The target was the transcription regulator TrmB N-terminal domain-containing protein from Archaea.

Target sequence: MDSKIENDLISEIHLNPIQTKVYLLVTCYGKMTPQTISEKLKISLDDAHTAAKDLMNLGAFIDISETEFEAMHPRFTVVNMYRRMCERENIEFKRNKIVDSIGVILEKPYDDARTK

Starting nanobody (both chains numbered sequentially): DVQLVESGGGLVQAGGSLRLSCAASGFTISDYTMYWGRQAPGKGREWVSGISDLEGDTAYASSVKGRFTISRDNAKNTLYLQMNNLKPEDTALYYCARLPDYGSKVPGAYYWGQGTQVTVSS

A model of the two together, with the target as the first chain:
């Protein structure tokens, strides 16, 4: 199930594998530092930081302090990233049911991680 | 010049309402995803609500869902945040923001305003 979401993010939105894992980690578990991302995904600190910065430019993350990144709501962020992919690759932007469904599926874990 | 100017903040008692405005110039707001964020004293920034350039889809942070409503008036090039049933934990500097253009090379180069203070007394 999780690998299907990863595959859809790569195939439909053209995220690279590291960006995909970082996006899902922060979306599903809450705001994090690059150090925490690096530890949880077992990737270099540089790779974690670069992916988080890339996700900001794709319209998915914001920097909430000097050291932490947060994801915006997934029903919002998957559409943002898809639109930017369409613009980058000169594809006409239209509603994509697969992209929309990723946002729906991720909504509950996103909310659960941020509800206390 | 891209500029965002927030207004409508103030002091209000818990349970009250405020409407924030974000006047945009230098771009057309319906062409961009826009959002409201907030920053409480001594805390990091928090995403509050967004409105998509695509057909005006909206999303809200869990902490404000059902109480806050984002909207825009394209004729006035202005973004709004209607805040109802305000709580002391909503006290913050509220700012509006626009996502960067596609292909921006400056990481985190969101356009945002100076903010408008909302203070909710208990």
């Amino acid at each position: 199930m999780d690998s299907k979401i990863e595959n859809d993010l790569i195939s439909e939105i053209h995220l690279n594998p590291i960006q995909t894992k970082v996006y899902l980690l922060v979306t599903c578990y809450g705001k994090m530092t690059p150090q925490t991302i690096s530890e949880k995904l077992k990737i270099s600190l540089d790779d974690a930081h670069t992916a988080a910065k890339d996700l900001m430019n794709l319209g998915a993350f914001i920097d909430i302090s000097e050291t932490e990144f947060e994801a915006m709501h997934p029903r919002f962020t998957v559409v943002n990233m898809y639109r930017r992919m369409c613009e980058r690759e000169n594809i006409e932007f239209k509603r994509n049911k697969i992209v929309d469904s990723i946002g729906v599926i991720l909504e509950k874990p996103y909310d659960d991680a941020r509800t206390k | 010049d891209v500029q965002l100017v927030e207004s409508g903040g103030g002091l209000v008692q818990a349970g009250g309402s405020l409407r924030l405005s974000c006047a945009a110039s230098g771009f057309t707001i319906s062409d961009y995803t826009m959002y409201w964020g907030r920053q409480a004293p001594g805390k990091g920034r928090e995403w509050v609500s967004g409105i998509s350039d695509l057909e005006g889809d909206t999303a809200y942070a869990s902490s404000v869902k059902g109480r806050f409503t984002i909207s825009r008036d394209n004729a006035k090039n202005t973004l709004y945040l209607q805040m109802n049933n305000l709580k002391p934990e909503d006290t913050a500097l509220y700012y509006c923001a626009r996502l960067p253009d596609y292909g921006s090379k400056v990481p985190g180069a969101y356009y945002w305003g100076q903010g408008t203070q909302v203070t909710v007394s208990s």

All structures and binding outcomes described here are predictions, with no affinity measurements behind them.

In step 1, p.Tyr35Leu + p.Ser52Gln was predicted to be helpful. In CDR1, Tyr35 had only grazed target Ile62 and Met72, whereas leucine packed against target Met72 and Phe76. In CDR2, Ser52 had scarcely reached target Phe76. The longer glutamine lay against target Phe76 and Val79 and hydrogen-bonded to the Phe76 backbone and Asn80. Better coverage of this largely hydrophobic patch may have outweighed a lost salt bridge between binder Lys65 and target Glu107, though neither change was tested alone. Both were carried forward as the current lead.

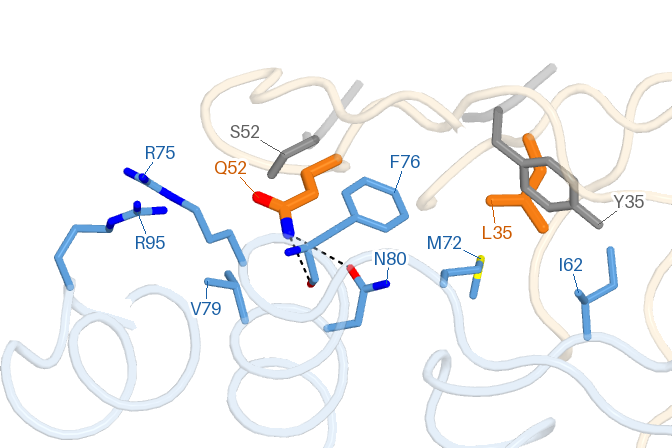
Binder changes p.Tyr35Leu + p.Ser52Gln, with old side chains in gray, new ones in orange and target residues, including Met72, Phe76, Val79 and Asn80, in blue. Here and below, any dashes link polar atoms that lie close in one sampled model; the text follows the consensus of the predictions, so the two can differ.

Step 2, p.Gly50Asp + p.Gln52Tyr, was expected to reduce affinity sharply. In the current lead's CDR2, Gly50 lay at the edge of target Phe76, and Gln52 both packed and hydrogen-bonded nearby. The variant could not be placed reliably on the target, so its contacts were unknown. A charge and a bulky ring may have been hard to accommodate beside the phenylalanine. Neither was kept.

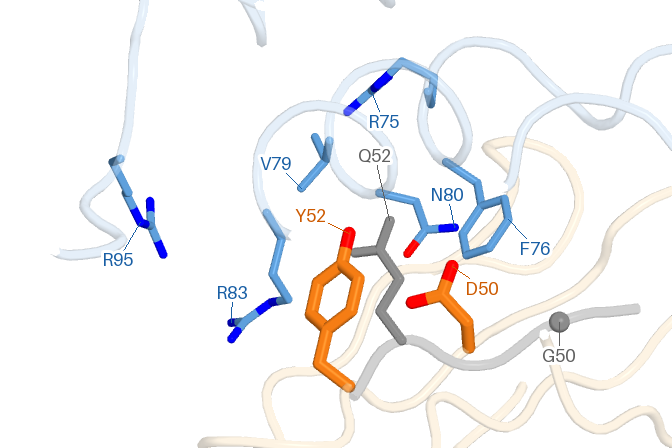
p.Gly50Asp + p.Gln52Tyr with target Phe76, Val79 and Asn80.

In step 3, p.Gly50Val + p.Ala59Thr was predicted to destabilize the complex and was dropped. Within CDR2, Val50 reached target Met72, while Thr59 rested on target Phe76 as alanine had. However, the binder shifted: its Thr33 lost target Phe76 and Asn80, and its Leu35 lost target Met72. This suggested little room for a side chain at position 50, even a hydrophobic one.

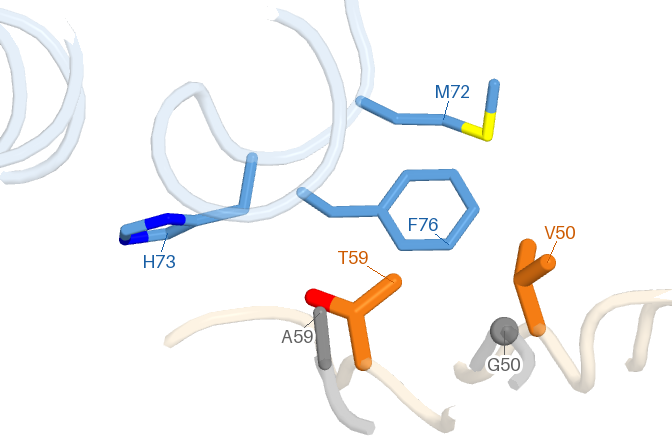
p.Gly50Val + p.Ala59Thr with target Met72, His73 and Phe76.

The changes in step 4, p.Gln52Asp + p.Pro107Lys, were expected to hurt. Binder Asp52 still touched target Phe76 but lacked glutamine's hydrogen bonds and its reach to target Val79. In CDR3, Pro107 had leaned on target Lys53, whereas lysine found no stable partner, perhaps through charge repulsion. The backbone of neighbouring Gly108 also lost its hydrogen bond to target Asn57. The current lead stood.

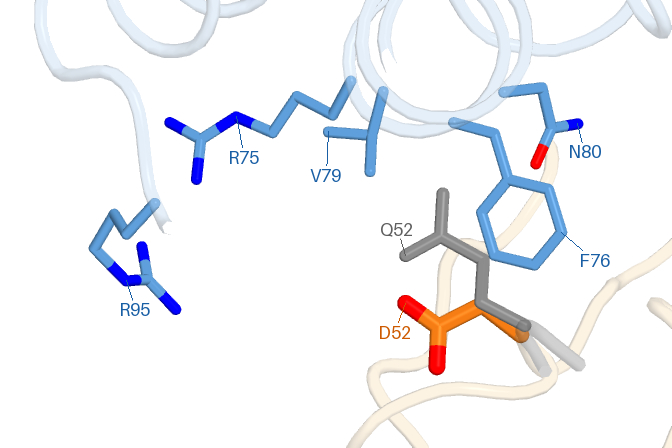
p.Gln52Asp with target Phe76, Val79 and Asn80.

Step 5 introduced p.Gly50Tyr + p.Leu99Asp, which was predicted to be very harmful and was discarded. Binder Tyr50 packed against target Met72 and Phe76, and CDR3 position 99 traded contact with target Gly59 for a salt bridge to target Arg84. Yet the binder moved, its Leu35 leaving Met72 and Phe76 and its Thr33 losing the hydrogen bond to target Asn80. The tyrosine plausibly competed for a surface that was already occupied.

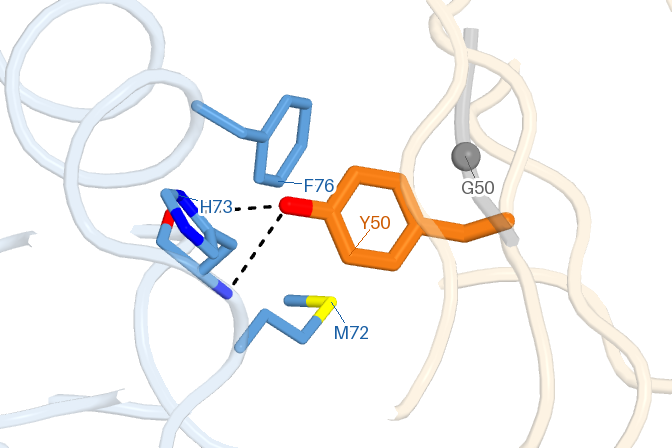
p.Gly50Tyr with target Met72, His73 and Phe76.

In step 6, p.Thr33Ser + p.Asp57Ile was expected to enhance affinity. Serine in CDR1 retained a hydroxyl, along with threonine's contact with target Phe76 and hydrogen bond to target Asn80. In CDR2, position 57 exchanged a salt bridge to target Arg95 for hydrophobic contact with target Val79. Binder Ala59 and Tyr102 gained contact with target His73 and Arg84, respectively, although binder Leu35 lost Phe76. This comparison could not separate the two changes, and both entered the current lead.

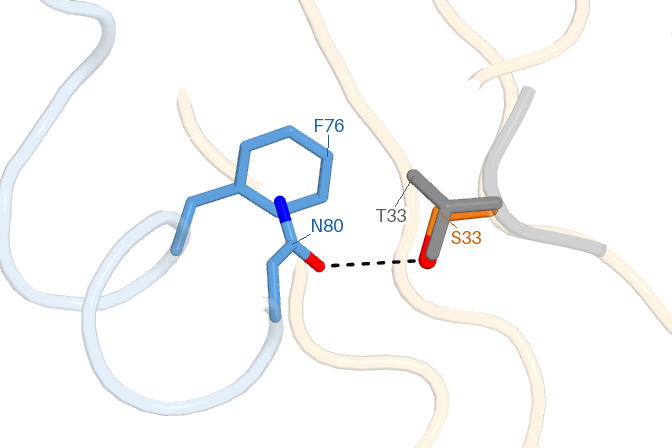
p.Thr33Ser with target Phe76 and Asn80.

Step 7, p.Ile51Leu, was predicted to be harmless but offered no gain and was not adopted. Either isomer at this CDR2 position only brushed target Phe76, consistent with a minor role in the interface.

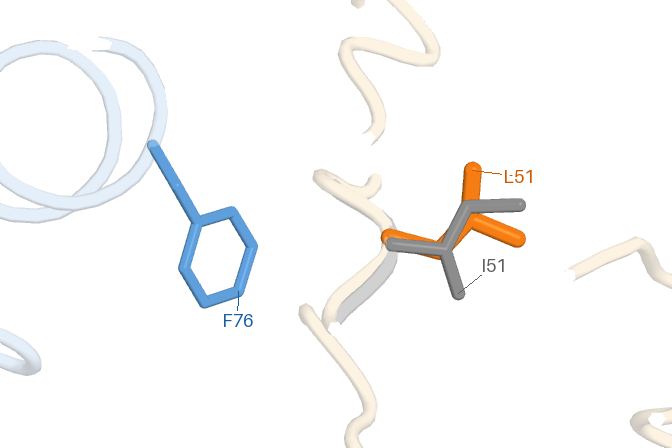
p.Ile51Leu with target Phe76.

In step 8, p.Pro100Met was expected to reduce affinity. Methionine preserved this CDR3 residue's backbone hydrogen bond to target Arg84 but not its packing against target Asn57. Farther away, binder Arg45, Ile57 and Ala59 lost packing with target Ile64, Val79 and Phe76, respectively. Proline, whose ring restricts the backbone, may have held the loop in a suitable shape, and it was retained.

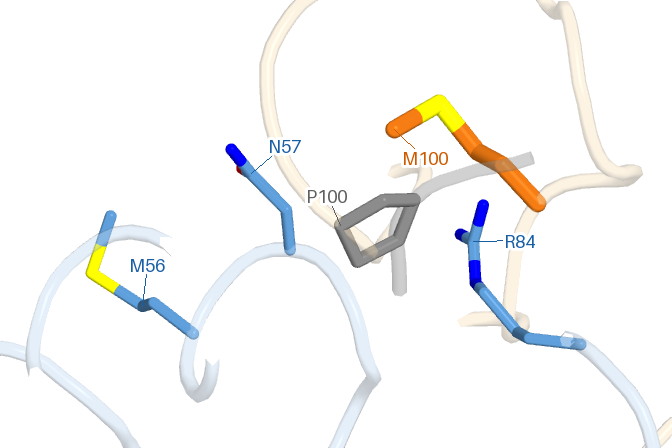
p.Pro100Met with target Met56, Asn57 and Arg84.

For step 9, p.Leu54Val + p.Gly103Ile was expected neither to help nor to hurt. The shorter valine in CDR2 maintained leucine's contacts with target Arg83 and Phe93. In CDR3, Gly103 had barely reached target Arg88, and isoleucine instead lay against target Glu87, a charged residue that probably offered little hydrophobic reward. The current lead was unchanged.

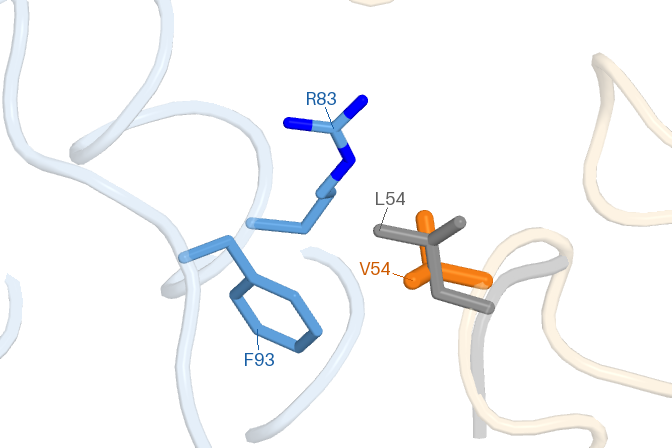
p.Leu54Val with target Arg83 and Phe93.

Step 10, p.Gly103Asp + p.Tyr110Met, was predicted to be harmful and was set aside. Binder Tyr110 in CDR3 had packed against target Met56 and hydrogen-bonded to the backbones of target Met56 and Phe61. Methionine, lacking both ring and hydroxyl, made no lasting contact, and neither did binder Asp103. Framework Trp112 also lost target Ile62. Since Gly103 had hardly touched the target, removal of the tyrosine seemed the likelier cause, though it was not isolated.

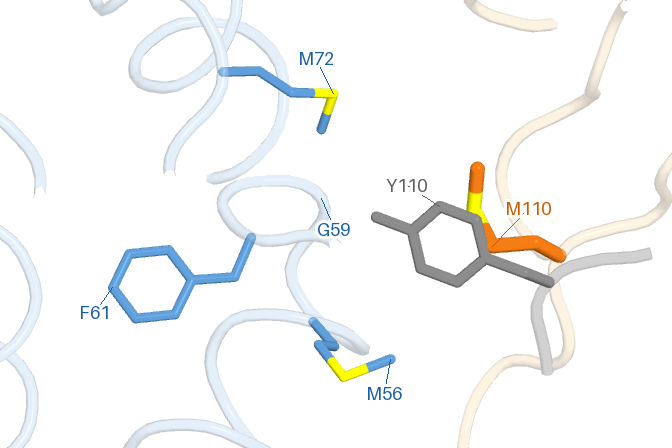
p.Tyr110Met with target Met56, Gly59 and Phe61.

In step 11, the reversion p.Ile57Asp was predicted to be neutral. It surrendered packing against target Val79 and recovered the salt bridge to target Arg95, so the two interactions appeared interchangeable at this border between hydrophobic and basic surfaces. By inference, the gain in step 6 may have owed more to binder Ser33. The current lead kept Ile57.

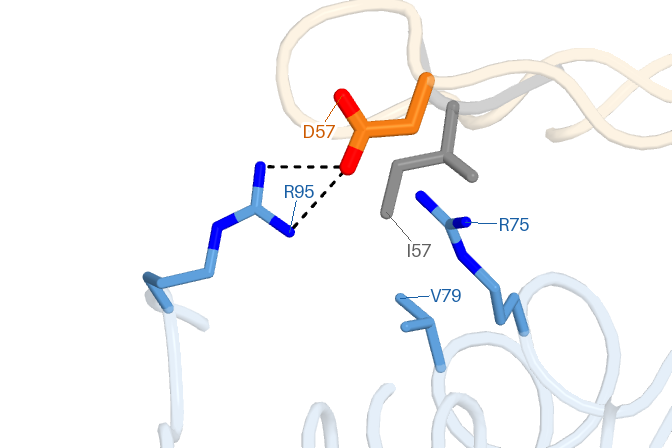
p.Ile57Asp with target Arg75, Val79 and Arg95.

Step 12, p.Gln52Ser + p.Glu55Asp, was expected to leave affinity about the same and was not carried forward. Binder Ser52 kept target Phe76 but fell short of Val79, while CDR2 position 55 went from packing against target Phe93 to a salt bridge with target Arg95. Either the ion pair offset the lost packing, or glutamine mattered less than its contacts implied.

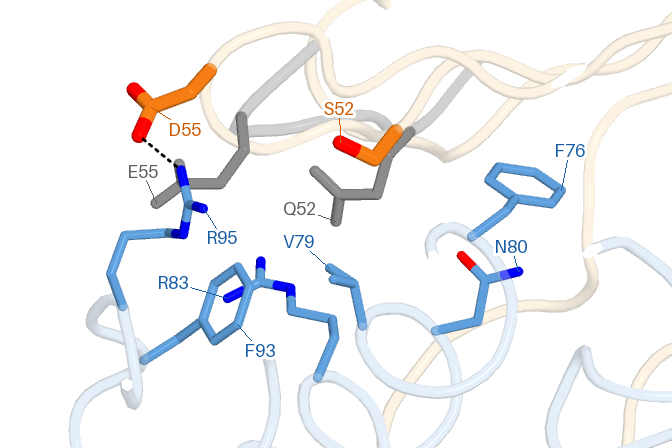
p.Gln52Ser + p.Glu55Asp with target Phe76, Val79, Phe93 and Arg95.

In step 13, p.Glu55Ile + p.Tyr110Val was predicted to destabilize the complex and was rejected. Binder Ile55 rested against target Arg95 rather than Phe93, while Val110 replaced none of the tyrosine's interactions with target Met56 and Phe61. The binder repositioned, and its Ser33 lost target Phe76 and Asn80. As in step 10, the result fitted an anchoring role for the tyrosine, although a second change again clouded the attribution.

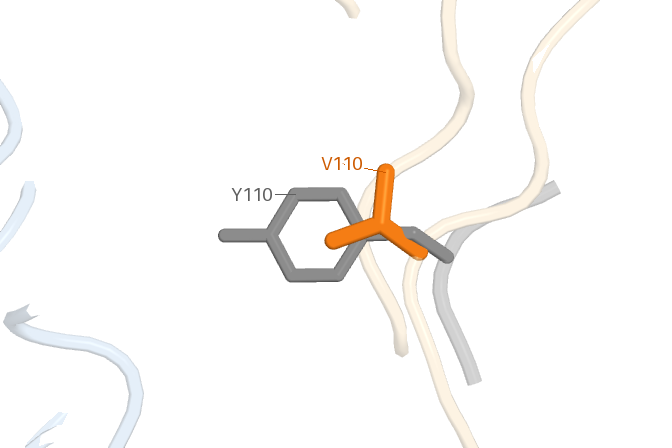
p.Tyr110Val, with the old binder overlaid on the new pose and no target residue near enough to draw.

Step 14, p.Gly103Pro, was predicted to stabilize the complex. Glycine had only skirted target Arg88, and proline made no persistent contact, so direct interactions did not explain the gain. Adjacent binder Tyr102, however, left target Glu87, packed against target Leu58 and hydrogen-bonded to target Arg88, while binder Pro100 lost target Asn57. Proline may have stiffened CDR3 in a shape that presented Tyr102 better. The change joined the current lead.

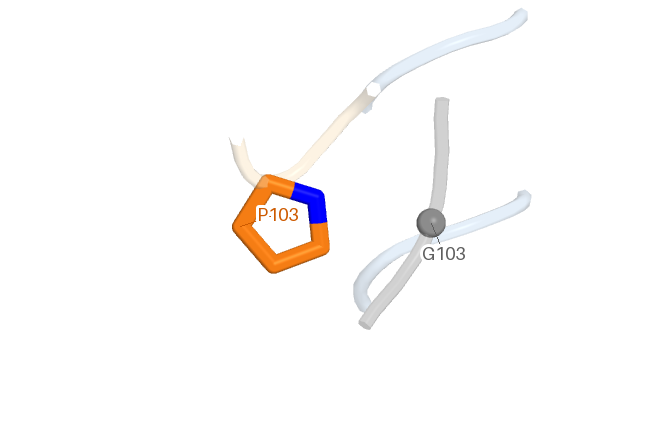
p.Gly103Pro, with the old binder overlaid on the new pose and no target residue near enough to draw.

In step 15, p.Tyr32Glu + p.Ile51Tyr was predicted to be harmless, without benefit. CDR1 position 32 remained at the fringe of target Arg83 and Arg84, forming no salt bridge despite its new charge, and position 51 still only grazed target Phe76. Binder Tyr110 lost its hydrogen bond to the target Met56 backbone at no evident cost. Neither change was kept.

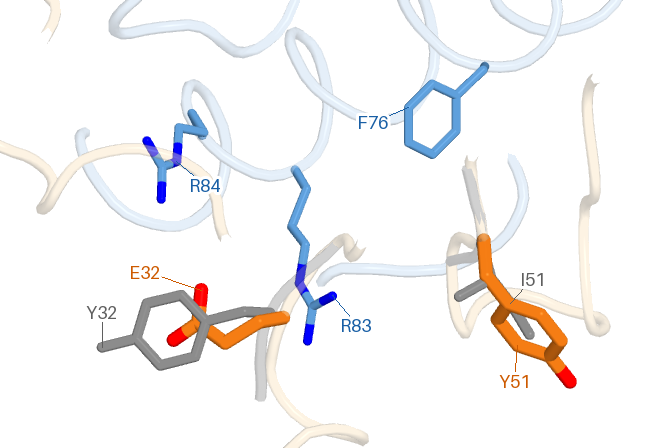
p.Tyr32Glu + p.Ile51Tyr with target Phe76, Arg83 and Arg84.

Step 16, p.Asp31Glu, was expected to make little difference and was not adopted. Asp31 in CDR1 had hydrogen-bonded through its backbone to target Arg83, whereas glutamate made only glancing contact, suggesting that this bond contributed little.

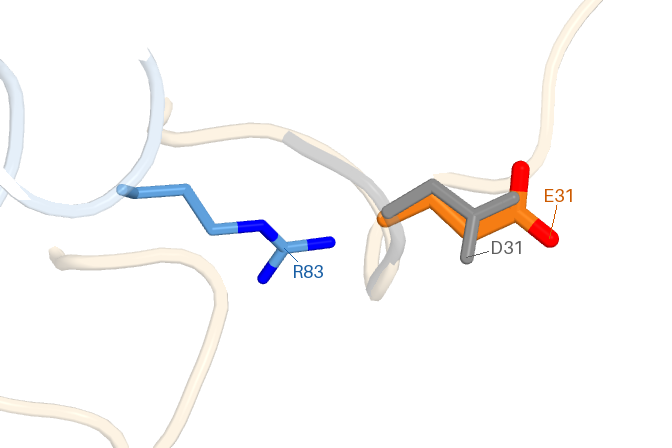
p.Asp31Glu with target Arg83.

The best design overall was the lead from step 14, carrying p.Thr33Ser + p.Tyr35Leu + p.Ser52Gln + p.Asp57Ile + p.Gly103Pro. Together these changes were expected to enhance affinity greatly over the start, and the interface was modelled with confidence.

Final sequence: DVQLVESGGGLVQAGGSLRLSCAASGFTISDYSMLWGRQAPGKGREWVSGIQDLEGITAYASSVKGRFTISRDNAKNTLYLQMNNLKPEDTALYYCARLPDYPSKVPGAYYWGQGTQVTVSS

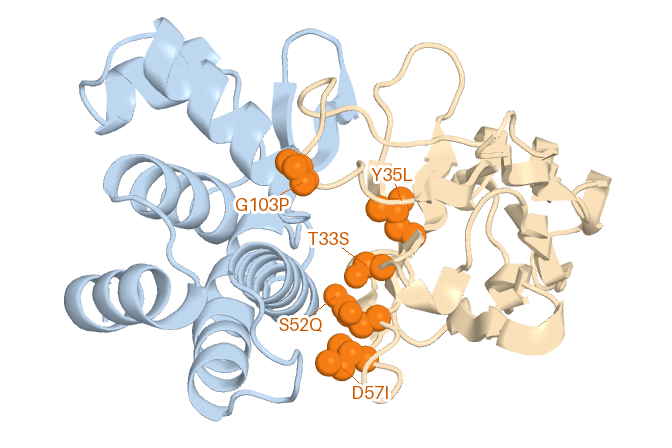
The whole final complex, with the target in pale blue, the binder in pale orange and side chains differing from the start as orange spheres.

Taken together, the predictions favored a binder that covered target Met72, Phe76 and Val79 without crowding them. This meant a small hydroxyl residue at binder position 33 to reach target Asn80, leucine at 35, glycine at 50, and a neutral polar residue, glutamine or serine, at 52. Framework Arg45, Trp47 and Trp112 extended the interface over target Ile62, Ile64 and His73. Near target Arg83, Phe93 and Arg95, binder Asp53 supplied a salt bridge, position 54 accepted leucine or valine, and position 57 accepted isoleucine or aspartate. In CDR3, the predictions favored prolines at 100 and 103 flanking Tyr102, and a tyrosine at 110 bonded to the backbones of target Met56 and Phe61. Binder positions 31, 32 and 51 tolerated the substitutions tried. The predictions disfavored methionine at binder position 100 and, on evidence from paired changes only, a side chain at 50, aspartate or tyrosine at 52, aspartate at 99, lysine at 107, and loss of the tyrosine at 110. New contacts did not compensate when they came with a shifted pose that broke the existing ones.